# Designing a minibinder for a Halanaerobium saccharolyticum DUF4351 domain-containing protein

Target sequence: MREEGKLAGKKEGIREGFLDGRKEGKKEELIETIVRLTTKKLEINSLSPKLEEKLDNTELRTLKIIRDNLLTIESLEDLEEYLN

Starting binder: MSEEEFEAALQILIEFYSENPEFFEEALEVFLRELEEQDDFPHKEFFRDFVESLLRDIRWEAELEEMEEEEEEEE

Computed backbone of the complex, before any changes:
């Protein structure tokens, strides 16, 4: 059993974990933001589970494009056009 | 400013300034301040949430870039 009392090794592992977690958390936060803003704009309670699954499988670059164009999205069909 | 003018201004900011994070952040902060000076109107909360999301994203990207630069220097 290795209890890592070593300060240097622990710092490296924590830093790498923070960077990975921040990148993954950013994607999750952006998806949540798109869902929240889209539902507010379209005046609906939620997106379908299938549409949310498509968002979950969408890369970060595309999610940013969707977020930047939310002002032009007027229907769920408009949102789905960004999802491939 | 009217709601339609806020929406148009925001579209312009996104379309022309999103690639330049420092200008974009400053413009969004000004936009948010002007938005909060208005009395309530139907979509004020949407604009606030939207702008705050953009600002959070810009700041998050800057934090990630700082951490990645520090990691590269330690390699």
């Amino acid at each position: 059993m290795r209890e890592e009392g070593k300060l240097a090794g622990k710092k490296e592992g924590i830093r790498e974990g923070f960077l990975d977690g921040r990148k993954e958390g950013k994607k999750e936060e952006l998806i949540e933001t798109i869902v929240r803003l889209t539902t507010k704009k379209l005046e609906i309670n939620s997106l379908s589970p299938k549409l949310e699954e498509k968002l979950d499988n969408t890369e970060l670059r595309t999610l940013k494009i969707i977020r930047d164009n939310l002002l032009t999205i007027e229907s769920l069909e408009d949102l789905e056009e960004y999802l491939n | 400013m009217s709601e339609e003018e806020f929406e148009a201004a925001l579209q312009i900011l996104i379309e022309f300034y999103s690639e330049n994070p420092e200008f974009f952040e400053e413009a969004l902060e000004v936009f948010l301040r002007e938005l909060e000076e208005q009395d309530d109107f139907p979509h004020k909360e949407f604009f606030r949430d939207f702008v705050e999301s953009l600002l959070r994203d810009i700041r998050w990207e800057a934090e990630l870039e700082e951490m990645e630069e520090e990691e590269e220097e330690e390699e």

All structures here are computed, and each mutation's effect is inferred from those predictions rather than measured.

## Round 1

Is methionine in place of the binder's Leu64 predicted to be good or bad for binding?

Good, and this variant becomes the current lead. Leucine rests against the target's Lys23, while the longer, flexible methionine also reaches Arg22, probably making better use of the greasy stems of these charged side chains. Elsewhere, the binder's Ser53 and Arg56 gain hydrogen bonds to the target's Arg67 and Thr33, respectively.

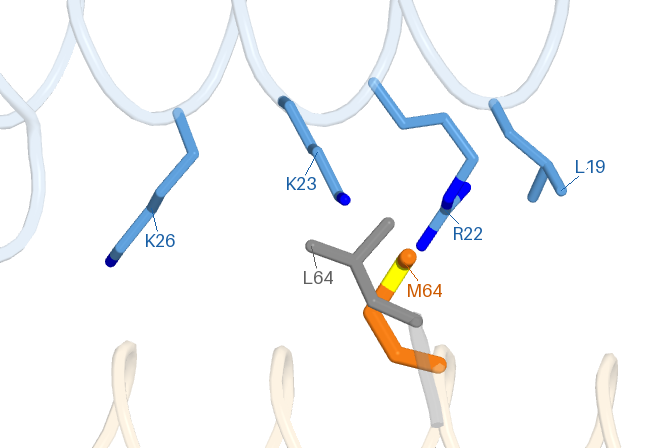
Methionine (orange) in place of Leu64 (gray), with the target's Leu19, Arg22, Lys23 and Lys26 in blue. Only one of the repeated predictions is pictured each time, with dashes for its possible hydrogen bonds; some don't hold up in repeat predictions, and the text doesn't count them.

## Round 2

Do histidine in place of Gln11 and asparagine in place of Asp49 weaken or strengthen predicted binding?

They weaken it, so both are dropped. Histidine sits more snugly against the target's Leu71, but neutral asparagine gives up aspartate's salt bridges to the target's Arg36 and Lys40. The lost charge is a plausible cause, though neither mutation is tried alone.

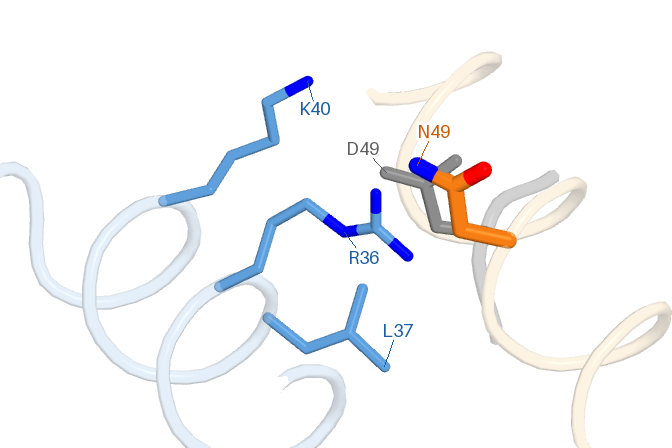
Asparagine in place of Asp49, near the target's Arg36, Leu37 and Lys40.

## Round 3

Would you expect serine in place of Asp57, with leucine in place of Glu61, to improve, impair or maintain binding?

They likely impair it severely, and the current lead stands. Asp57 pairs with the target's Lys26 and Arg67, and Glu61 with its Lys64. With both acids gone, the model cannot place the binder reliably, suggesting that this basic patch needs some opposing charge.

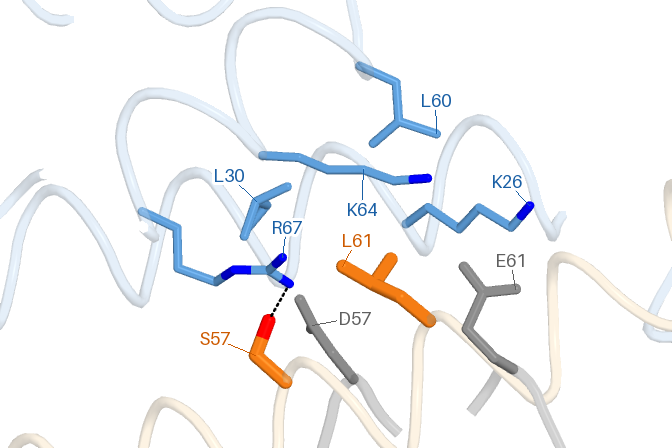
Serine in place of Asp57 and leucine in place of Glu61, with the target's Lys26, Lys64 and Arg67.

## Round 4

Is leucine in place of Phe50 good or bad for modelled binding?

Neither, so phenylalanine stays. Leucine loses touch with the target's Asp68 but still lies against its Leu37, Arg67 and Leu71. A sizeable hydrophobic side chain seems sufficient here, with or without a ring.

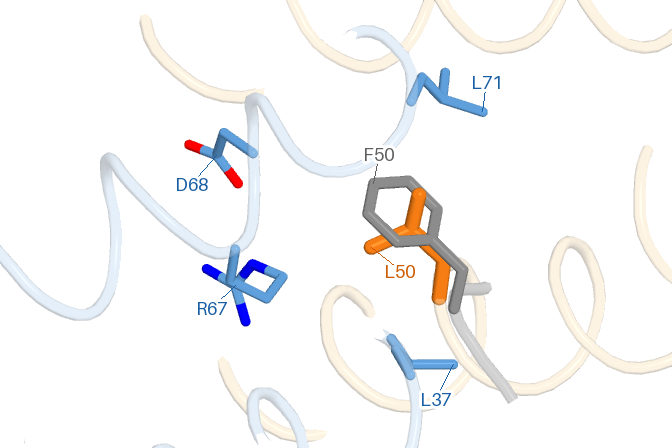
Leucine in place of Phe50, among the target's Leu37, Arg67, Asp68 and Leu71.

## Round 5

Are aspartate in place of Glu7 and valine in place of Leu10 predicted to weaken or strengthen binding?

They weaken it greatly and are discarded. Both shorten side chains on the binder's first helix. Aspartate settles against the target's Leu71, which glutamate only grazes, but valine loses leucine's contact with that same residue. Uncovering this hydrophobic spot may contribute to the loss.

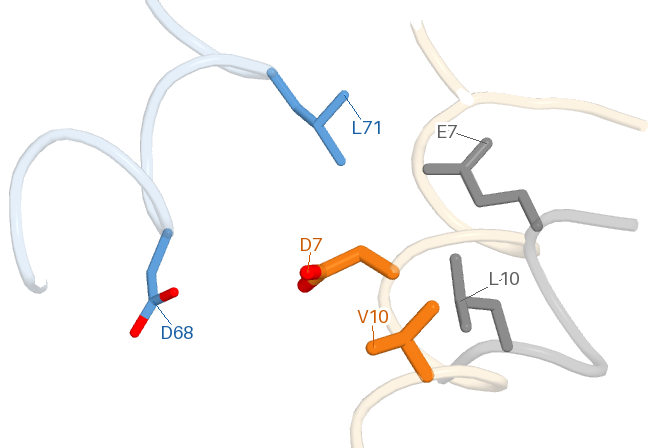
Aspartate in place of Glu7 and valine in place of Leu10, near the target's Asp68 and Leu71, with the old binder laid onto the new pose.

## Round 6

Will tryptophan in place of Phe46, with glutamate in place of Asp49, likely improve, impair or maintain binding?

They likely improve it, and both enter the current lead. Tryptophan keeps phenylalanine's contacts with the target's Leu37, Lys41 and Leu71 and extends to Leu70. It also hydrogen-bonds to the backbone of Leu37, which phenylalanine's ring cannot do. Glutamate preserves the salt bridges to the target's Arg36 and Lys40 while leaning on Leu37. Either mutation, or both, could explain the gain.

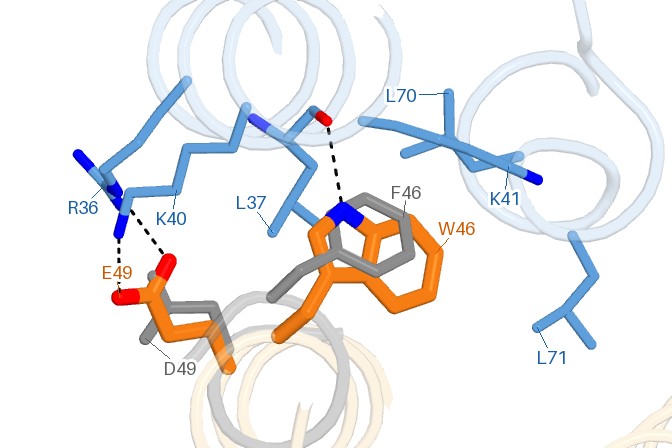
Tryptophan in place of Phe46 and glutamate in place of Asp49, with the target's Arg36, Leu37, Lys40, Lys41, Leu70 and Leu71.

## Round 7

Are lysine in place of Arg56 and glutamine in place of Glu61 good or bad for predicted binding?

Neither, and the current lead is unchanged. Arginine pairs with the target's Glu29 but sits near its like-charged Arg36. Lysine gives up both the attraction and the repulsion, which may cancel out. Glutamine trades a salt bridge to the target's Lys64 for a hydrogen bond.

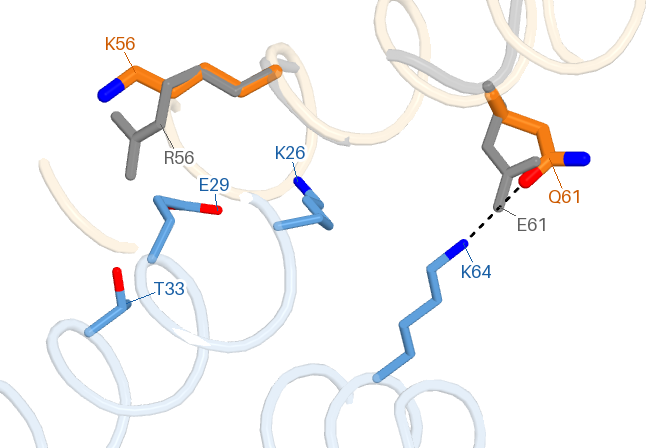
Lysine in place of Arg56 and glutamine in place of Glu61, with the target's Lys26, Glu29, Thr33 and Lys64.

## Round 8

Do tyrosine in place of Phe24 and proline in place of Glu73 weaken or strengthen computed binding?

They strengthen it, and both are carried forward. Position 24, in the binder's second helix, and position 73, in its tail, have no lasting contact with the target before or after. The binder's Arg56 no longer crowds the target's Arg36, but the contacts offer no direct explanation.

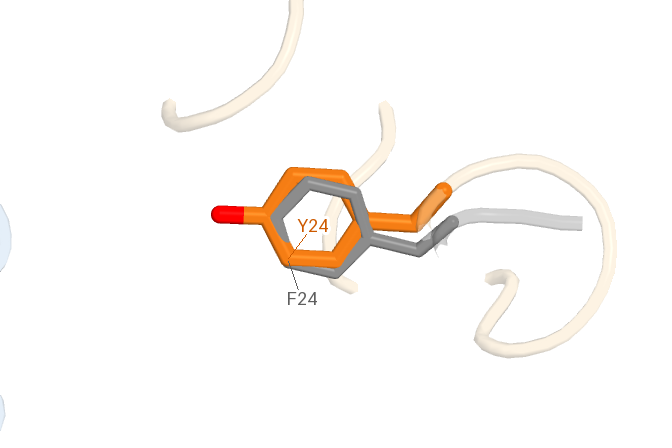
Tyrosine in place of Phe24, with no target residue close enough to draw.

## Round 9

Is isoleucine in place of Gln11, with aspartate in place of Glu61, expected to improve, impair or maintain binding?

The pair likely impairs it and is set aside. Isoleucine touches the target's Leu71 just as glutamine does, and aspartate keeps the salt bridge to the target's Lys64. These unchanged contacts leave the loss unexplained.

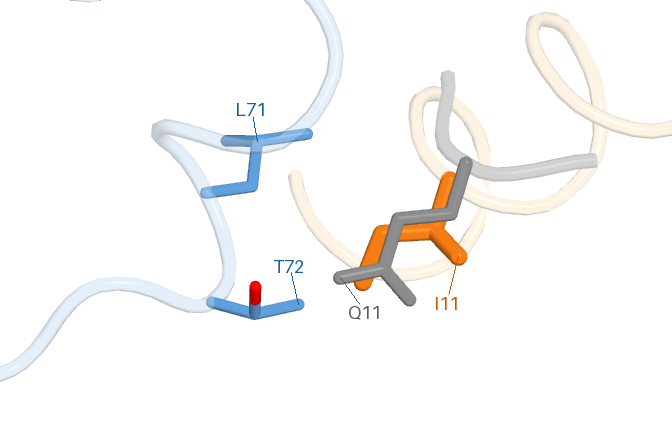
Isoleucine in place of Gln11, beside the target's Leu71 and Thr72.

## Round 10

Are glutamine in place of Glu49 and asparagine in place of Ser53 predicted to be good or bad for binding?

Very bad, so neither is kept. Glutamine turns the salt bridges with the target's Arg36 and Lys40 into hydrogen bonds and leaves Leu37. Asparagine abandons serine's hydrogen bonds to the target's Arg67 and rests on Thr33 instead. As in round 2, neutralizing position 49 accompanies a loss, but a bulkier position 53 could also be responsible.

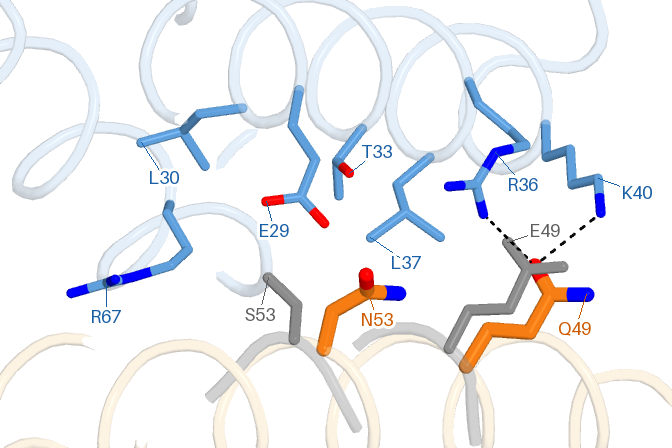
Glutamine in place of Glu49 and asparagine in place of Ser53, with the target's Thr33, Arg36, Leu37, Lys40 and Arg67.

## Round 11

Does glutamine in place of Glu61, on its own, weaken or strengthen predicted binding?

Neither; it holds steady, and glutamate stays. A hydrogen bond again substitutes for the salt bridge to the target's Lys64, so this charge appears dispensable. The collapse in round 3 may therefore owe more to losing Asp57, although leucine at position 61 is never tested separately.

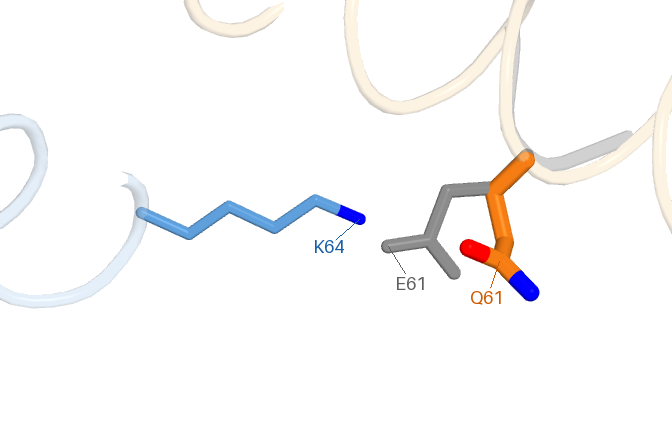
Glutamine in place of Glu61, facing the target's Lys64.

## Round 12

Would you expect leucine in place of Glu7 to improve, impair or maintain binding?

It likely impairs it, and the current lead stands. Both side chains touch the target's Leu71, so the greasier one gains no new partner. Meanwhile the binder's Gln11 slips off Leu71, its Phe50 leaves the target's Leu70, and its Ser53 loses a backbone hydrogen bond with the target's Arg67. A small shift in the binder's seating may be the cost.

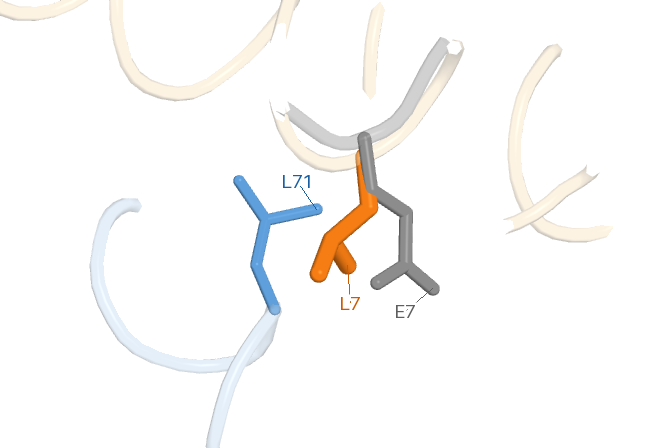
Leucine in place of Glu7, next to the target's Leu71.

## Round 13

Is leucine in place of Met67 good or bad for computed binding?

Neither, so methionine remains. Both cover the target's Phe18, Leu19 and Arg22, and leucine adds a backbone hydrogen bond with its Arg15 to no evident benefit. This patch seems content with either hydrophobic shape.

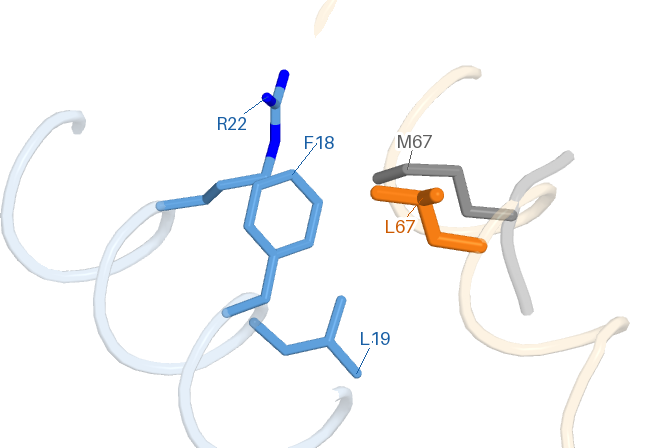
Leucine in place of Met67, against the target's Phe18, Leu19 and Arg22.

## Round 14

Is phenylalanine in place of Leu54 predicted to weaken or strengthen binding?

It weakens it and is dropped. The ring keeps leucine's contact with the target's Arg67 and reaches Asp68. However, the binder's Asp57 no longer nestles against Arg67, and its Met64 leaves the target's Lys23. The extra bulk may nudge the binder's long third helix out of position.

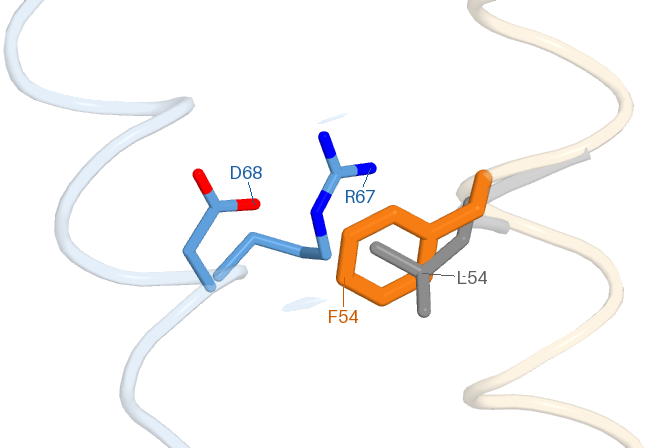
Phenylalanine in place of Leu54, beside the target's Arg67 and Asp68.

## Round 15

Will lysine in place of Pro42, with glutamine in place of Glu75, likely improve, impair or maintain binding?

They likely improve it, and both join the current lead. These loop and tail positions stay clear of lasting target contact either way. The binder's Leu54 gains the target's Asp68 as a neighbor while its Gln11 leaves the target's Leu71, but neither shift clearly explains the gain.

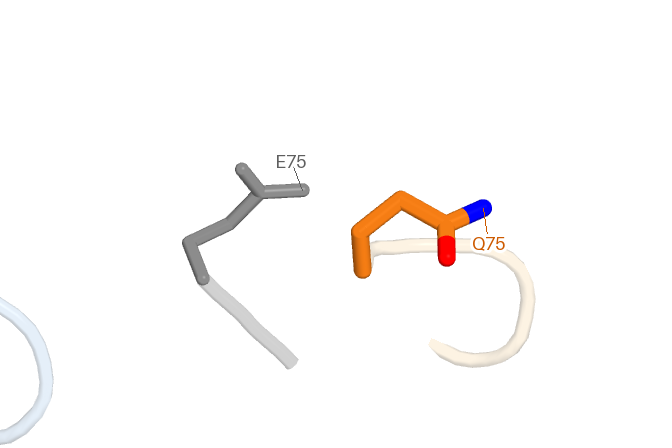
Glutamine in place of Glu75, with the old binder laid onto the new pose and no target residue close enough to draw.

## Round 16

Are leucine in place of Glu7 and glutamate in place of Leu54 good or bad for predicted binding?

Very bad: no reliable pose emerges, and both are discarded. Glu7 touches the target's Leu71, while Leu54 lies against its Arg67 and Asp68. Leucine at position 7 causes a milder loss in round 12, so glutamate probably adds to the damage, perhaps by replacing hydrophobic contact with a negative charge beside Asp68.

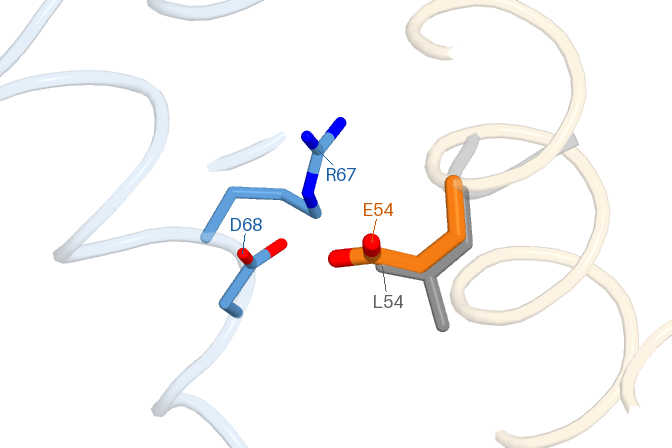
Glutamate in place of Leu54, near the target's Arg67 and Asp68, with the variant laid onto the earlier design's pose.

## What the predictions favor

The best design comes from round 15 and carries Tyr24, Lys42, Trp46, Glu49, Met64, Pro73 and Gln75. It has a confidently modelled interface and is predicted to bind far better than the starting binder.

Final binder: MSEEEFEAALQILIEFYSENPEFYEEALEVFLRELEEQDDFKHKEWFREFVESLLRDIRWEAEMEEMEEEEEPEQ

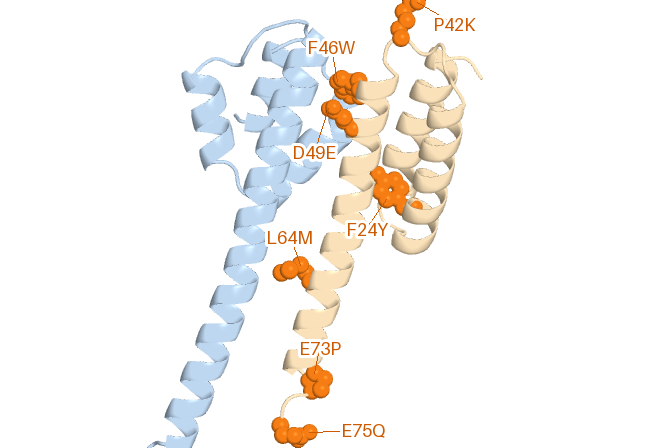
The final complex, with the target in pale blue, the binder in pale orange and the side chains that differ from the start as orange spheres.

The predictions favor a long helix mixing hydrophobic and acidic side chains. The binder's Trp46 and Phe50 cover the target's Leu37, Leu70 and Leu71, helped at Leu71 by its own Glu7, Leu10 and Phe47. Further along, the binder's Trp60, Met64 and Met67 cover the target's stretch from Phe18 to Lys26. Leucine serves about equally well at positions 50 and 67, while methionine beats it at 64.

Acids appear most valuable at binder position 49, facing the target's Arg36 and Lys40, and at 57, facing its Lys26, Lys64 and Arg67, though that evidence comes from paired mutations. Position 61 tolerates neutral glutamine. Beside the target's Arg67, the models favor small, hydrogen-bonding serine at 53 and leucine at 54.

They argue against phenylalanine at 54 and leucine at 7 and, less certainly, against glutamate at 54, shortening Leu10, enlarging Ser53 or neutralizing positions 49 and 57.